Biochemist: The target is the Ig-like C2-type domain of human V-set and immunoglobulin domain-containing protein 10: PSLLSEPMKTCFTGGNVTLTCQVSGAYPPAKILWLRNLTQPEVIIQPSSRHLITQDGQNSTLTIHNCSQDLDEGYYICRADSPVGVREMEIWLS

The starting binder is a nanobody, numbered sequentially: QVQLVESGGGLVQPGRSLRLSCAASGYDLDNVKRAWYRQAPGKQRELVASIRLIAGANYADSVKGRFTISRDNGKNTVYLQMNSLKPEDTAVYYCNVDDTQYWGQGTQVTVSS

Structural biologist: Every structure and every effect on binding here is computed, not measured.

Biochemist: What happens with K to R at position 33 and D to A at position 98 of the binder?

Structural biologist: A predicted gain, so this mutant becomes the template for further swaps. In CDR1, R33 keeps the hydrogen bond to target Q40 and trades contact with target E42 for a backbone hydrogen bond with E88. In CDR3, A98 replaces a salt bridge to target R79 with a backbone hydrogen bond and removes a negative charge near target E88. Binder V32 also settles against target V86 and R87. Neither swap can take sole credit.

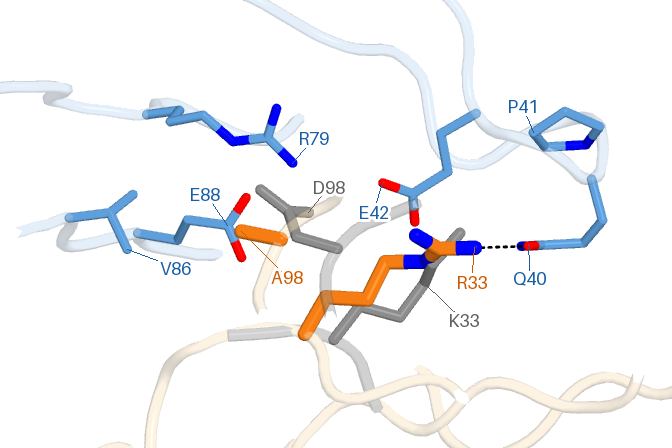
Positions 33 (K to R) and 98 (D to A), old side chains gray and new orange, with target Q40, E42, R79 and E88 in blue. Dashes in these pictures mark polar contacts in a single prediction; only those that persist from model to model count as bonds in the text.

Biochemist: And R to H at position 33?

Structural biologist: Predicted affinity is much lower. The backbone bond with target E88 survives, but the hydrogen bond to Q40 goes, probably because histidine is too short to reach.

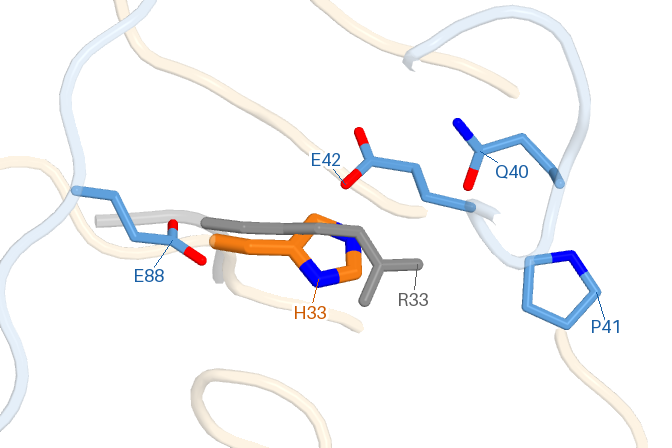
R to H at position 33, near target Q40, E42 and E88.

Biochemist: What about I to L at position 54, in CDR2?

Structural biologist: It is favored by the calculation and joins the template. Both isomers rest against target Y75 and E90 and make a backbone hydrogen bond with E90, so the contacts don't explain the gain.

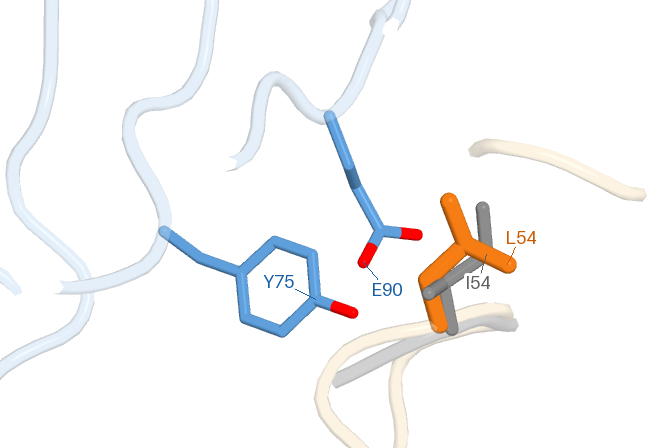
I to L at position 54, beside target Y75 and E90.

Biochemist: How does R to N at position 52 fare?

Structural biologist: A large predicted loss. This CDR2 arginine lies against target E42, I77 and E90 and forms salt bridges with E42 and E88, despite the like charge of target R79 nearby. With short, neutral asparagine, the binder cannot be placed reliably.

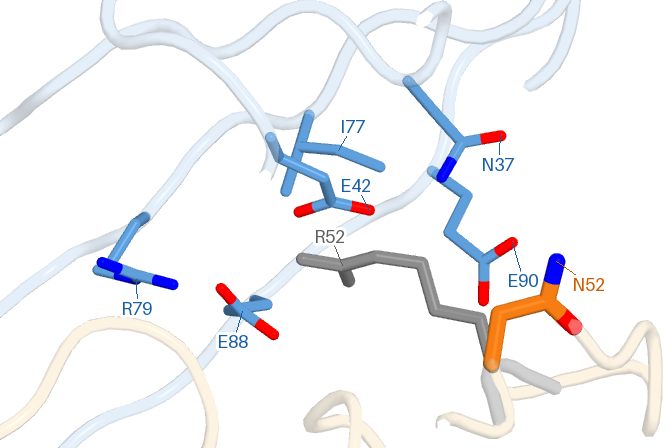
R to N at position 52, laid onto the template's pose, with target E42, I77, E88 and E90.

Biochemist: And R to G at position 52 with V to L at position 97?

Structural biologist: Strongly disfavored by the calculation, with no dependable binding geometry. V97, in CDR3, only grazes target V86, so I suspect the missing arginine salt bridges, though the two swaps aren't separated.

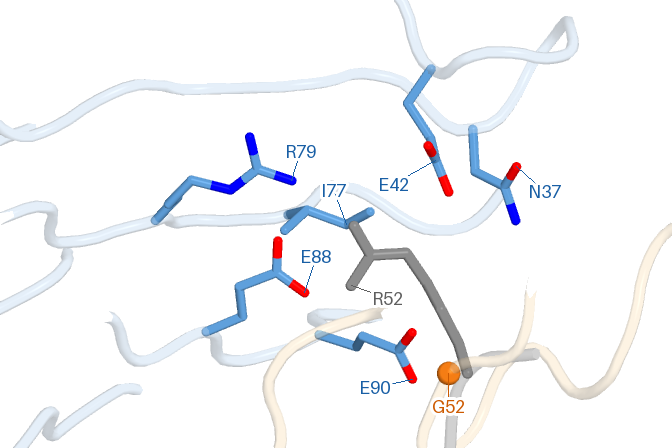
R to G at position 52, with target E42, I77, E88 and E90.

Biochemist: What does R to Y at position 33 do?

Structural biologist: Predicted affinity is lower. Tyrosine keeps the bonds with target Q40 and E88 and adds contact with E42, while binder L47 meets target Q40 and P41. However, binder V32 leaves target R87. That, or losing a positive charge near the target's glutamates, may outweigh the additions.

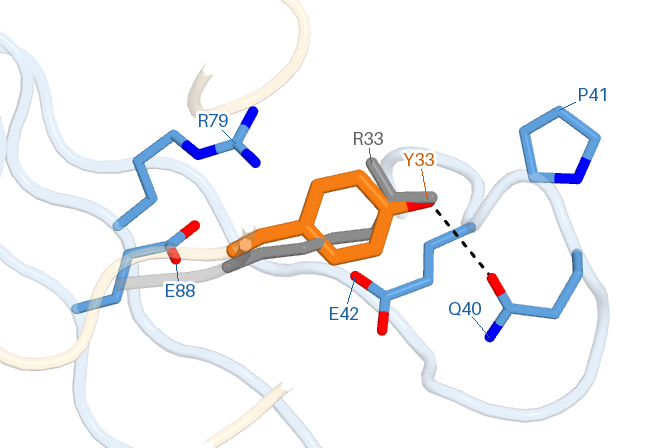
R to Y at position 33, among target Q40, P41, E42 and E88.

Biochemist: Take A to Y at position 98 with Q to E at position 101.

Structural biologist: That is a predicted loss. In the template, A98 nestles against target V86 and has its backbone bond with R79; tyrosine only brushes R79. Position 101, also in CDR3, makes no lasting contact either way. The ring may be too bulky, but the added charge could matter too.

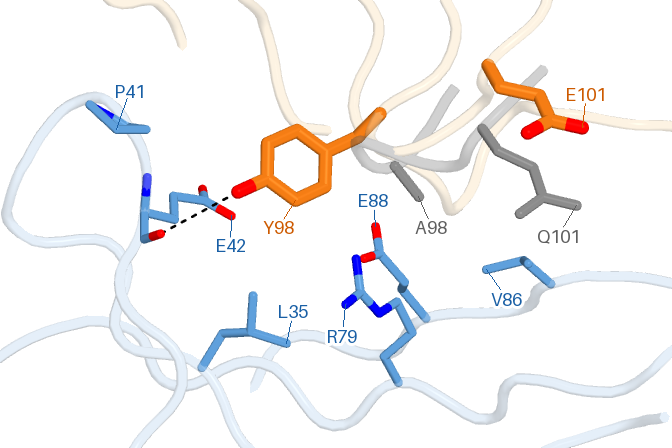
A to Y at position 98 and Q to E at position 101, with target R79, V86 and E88.

Biochemist: What about R to V at position 52?

Structural biologist: Predicted affinity is far lower, and no trustworthy pose emerges. Valine is hydrophobic but cannot pair with target E42 and E88, which suggests this site needs arginine's reach and charge.

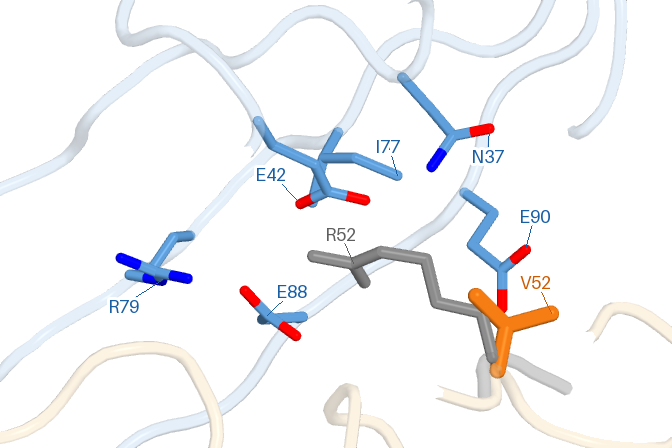
R to V at position 52, overlaid on the template's pose, near target E42, I77 and E88.

Biochemist: And L to P at position 29, in CDR1?

Structural biologist: It is disfavored by the calculation. A glancing contact with target V86 shifts to R87, and binder V32 stops packing against target V86. Proline restricts the backbone and may reshape the loop.

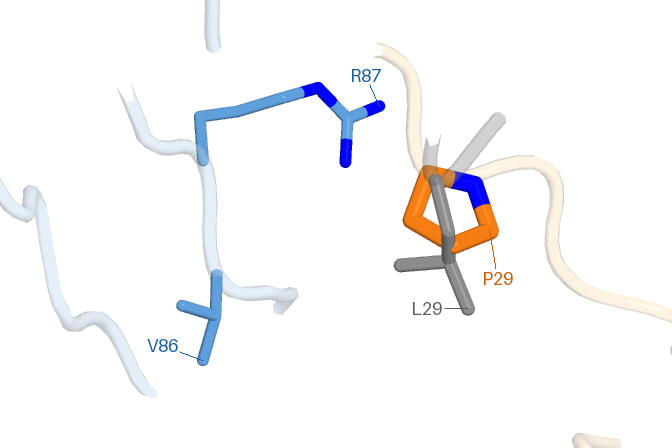
L to P at position 29, near target V86 and R87.

Biochemist: How about L to I at position 54 with A to N at position 98?

Structural biologist: A large predicted loss. Isoleucine keeps the contacts with target Y75 and E90 but undoes an earlier gain. N98 retains the backbone bond with target R79 and loses the packing against V86. Both swaps may contribute.

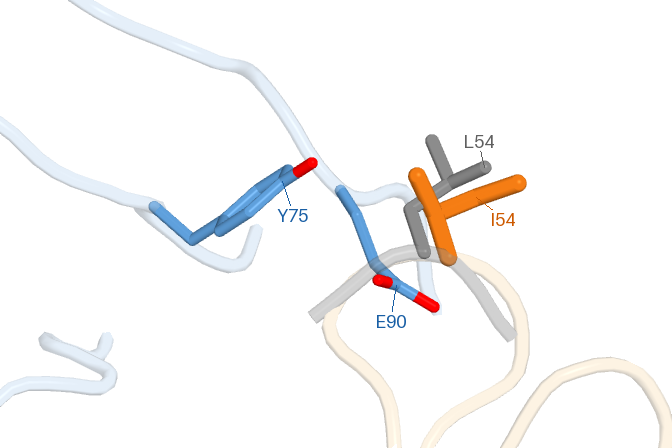
L to I at position 54, beside target Y75 and E90.

Biochemist: What comes of A to L at position 55, in CDR2?

Structural biologist: Much lower predicted affinity. Leucine preserves the contact with target Y75 and the backbone bond with E90, and also reaches target N37. Crowding is possible, but the contacts give no clear reason.

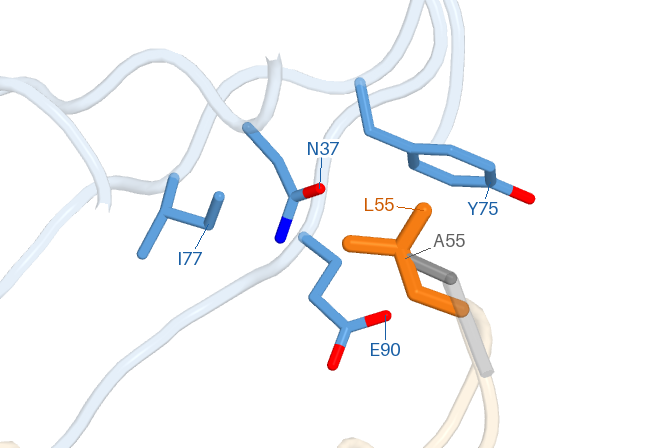
A to L at position 55, with target N37, Y75 and E90.

Biochemist: And A to D at position 98, alone?

Structural biologist: The calculation strongly disfavors it. Aspartate regains the salt bridge with target R79, but gives up V86 and sits near target E42 and E88, while binder V32 loses target R87. Repulsion and poorer packing probably outweigh the bridge, which suggests alanine contributes to the first mutant's gain.

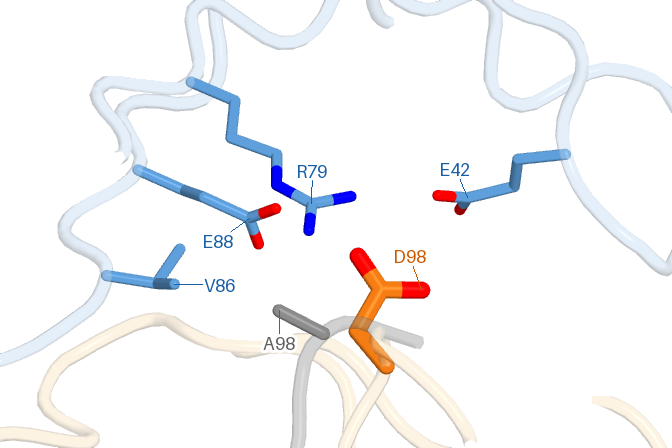
A to D at position 98, among target E42, R79, V86 and E88.

Biochemist: What about L to N at position 53, in CDR2?

Structural biologist: Predicted affinity is higher, and this becomes the template. Position 53 keeps its backbone bond with target E90, and the new contacts appear in CDR1. Binder D28 and D30 pair backbone to backbone with target V84 and V86 respectively, and binder N31 hydrogen-bonds to the backbone of target E88. The benefit seems indirect, perhaps through better seating along the target's strand.

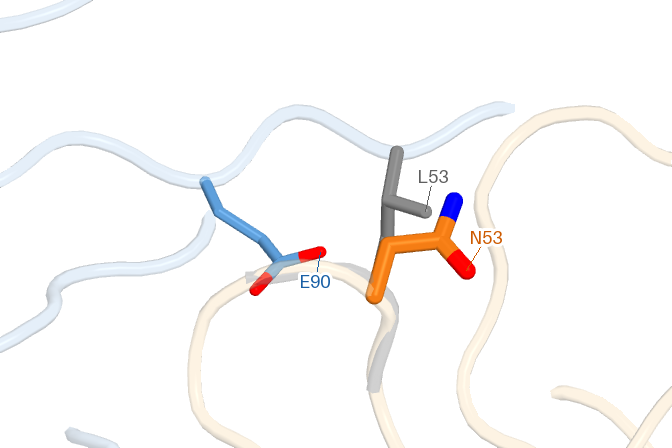
L to N at position 53, beside target E90.

Biochemist: How does D to L at position 99, in CDR3, fare?

Structural biologist: Predicted affinity is about the same, so the template keeps D99. Leucine loses the packing and salt bridge with target R79 and merely skims target L35, P41, E42 and R79. But a negative charge near target E42 disappears, and binder R52 no longer sits close to target R79, so the effects may cancel.

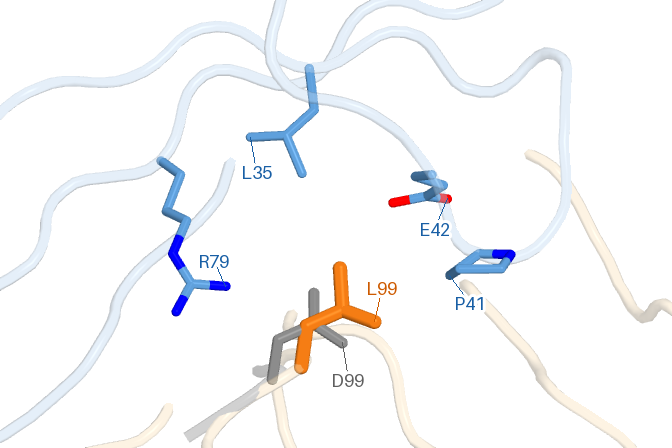
D to L at position 99, with target L35, P41, E42 and R79.

Biochemist: And R to M at position 34, in CDR1?

Structural biologist: A predicted loss. Neither residue steadily touches the target, yet binder D99 loses its packing and salt bridge with target R79. R34 may help position CDR3 from within the binder.

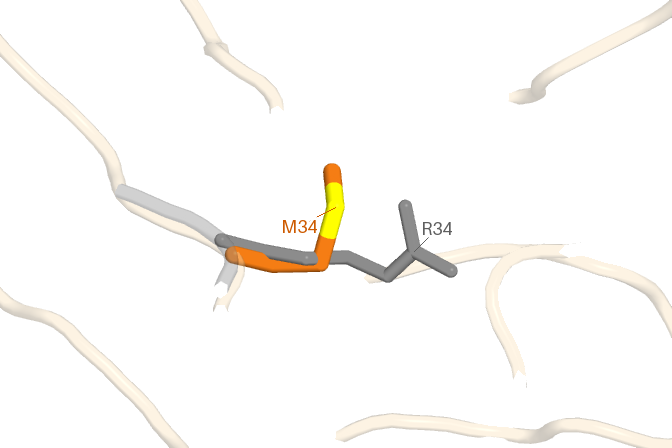
R to M at position 34, with no target residue near enough to draw.

Biochemist: What does A to Y at position 98 do by itself?

Structural biologist: Predicted affinity is far lower on this template. Packing against target V86 gives way to a faint contact with R79. Binder R33 gains a salt bridge with target E42, but binder D28 and D30 lose their backbone bonds with target V84 and V86. The bulky ring plausibly pries CDR1 away.

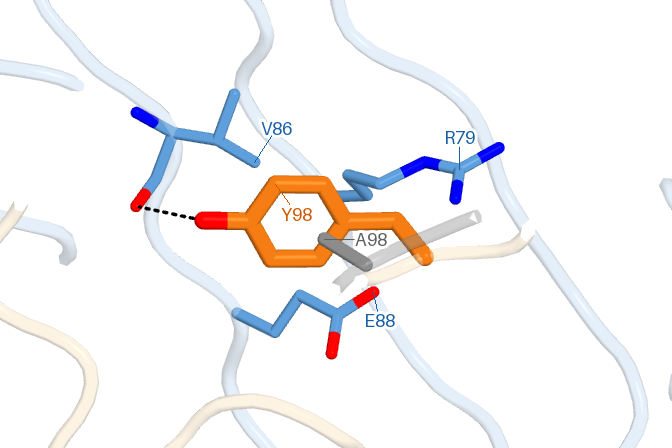
A to Y at position 98, near target R79, V86 and E88.

Biochemist: Consider Y to S at position 27 with A to F at position 98.

Structural biologist: That pair is strongly disfavored by the calculation. In CDR1, serine loses tyrosine's hold on target V84 and G85. F98 still contacts target V86, yet the same backbone bonds from binder D28 and D30 disappear. Either swap could be responsible.

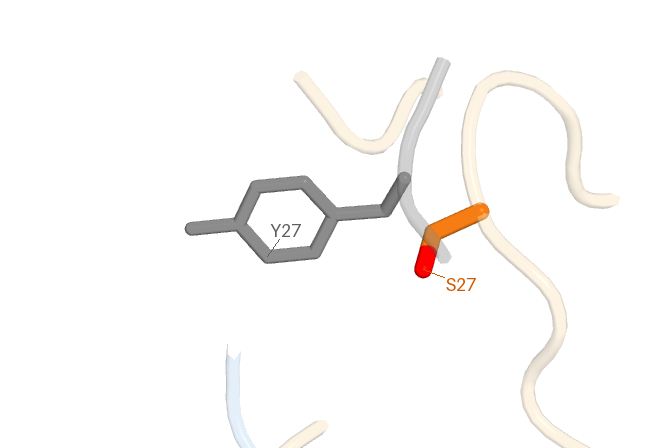
Y to S at position 27, with the old binder laid onto the new pose and no target residue close enough to show.

Biochemist: And R to M at position 34 together with D to L at position 99?

Structural biologist: A large predicted loss, beyond either swap alone. The aspartate that pairs with target R79 is gone, and the binder finds no reliable placement. Leucine's harmlessness at 99 may depend on R34 supporting the loops.

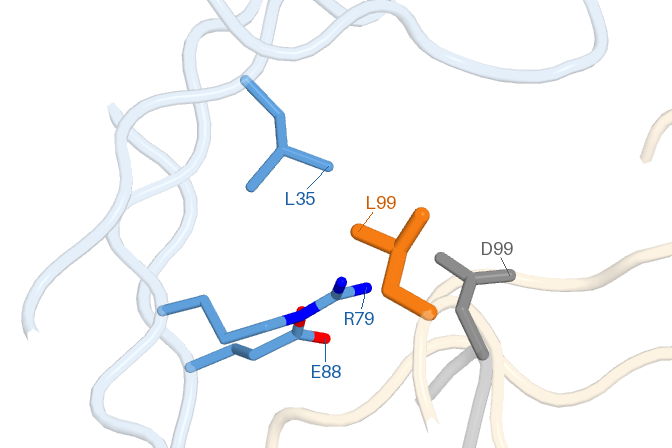
D to L at position 99, laid onto the template's pose, with target L35, R79 and E88.

Biochemist: What about N to Y at position 31, in CDR1?

Structural biologist: Predicted affinity is much lower. Tyrosine loses the hydrogen bond to the backbone of target E88 and only brushes R87 and E88. Binder D30 also loses its backbone pairing with target V86 and E88, so a small polar residue seems to suit this close approach.

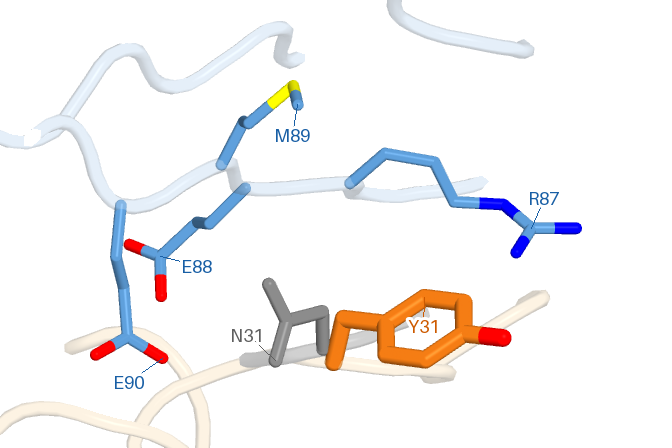
N to Y at position 31, beside target R87, E88, M89 and E90.

Biochemist: Which design comes out best overall?

Structural biologist: The one carrying K to R at position 33, L to N at position 53, I to L at position 54 and D to A at position 98. It shows a large predicted gain over the start, with moderate confidence in the modelled interface. Its sequence is: QVQLVESGGGLVQPGRSLRLSCAASGYDLDNVRRAWYRQAPGKQRELVASIRNLAGANYADSVKGRFTISRDNGKNTVYLQMNSLKPEDTAVYYCNVADTQYWGQGTQVTVSS

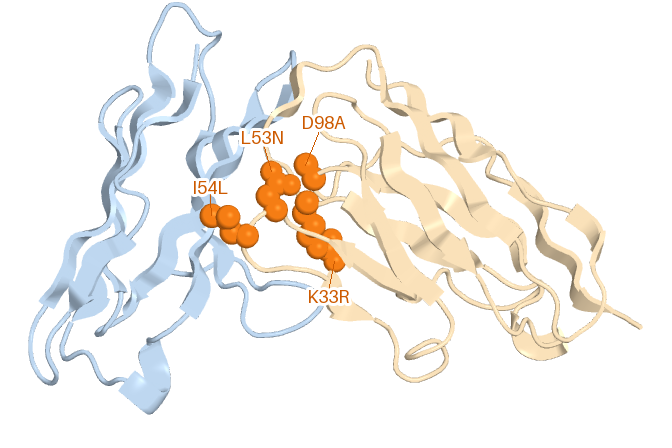
The final complex, target pale blue and binder pale orange, with side chains that differ from the start as orange spheres.

Biochemist: So what does this target want from a binder?

Structural biologist: The predictions favor close backbone hydrogen bonding along target V84 to E90, with long, positive side chains near its glutamates. On the binder, that means R52 bridging target E42 and E88, and R33 reaching target Q40. They favor asparagine at binder positions 31 and 53, leucine at 54 against target Y75, and small alanines at 55 and 98.

They disfavor short, neutral residues at 52, bulk at 31, 55 or 98, aspartate at 98, proline at 29 and methionine in place of binder R34. Extra contacts alone don't ensure a predicted gain, especially when CDR1 loses its fit against the target's strand.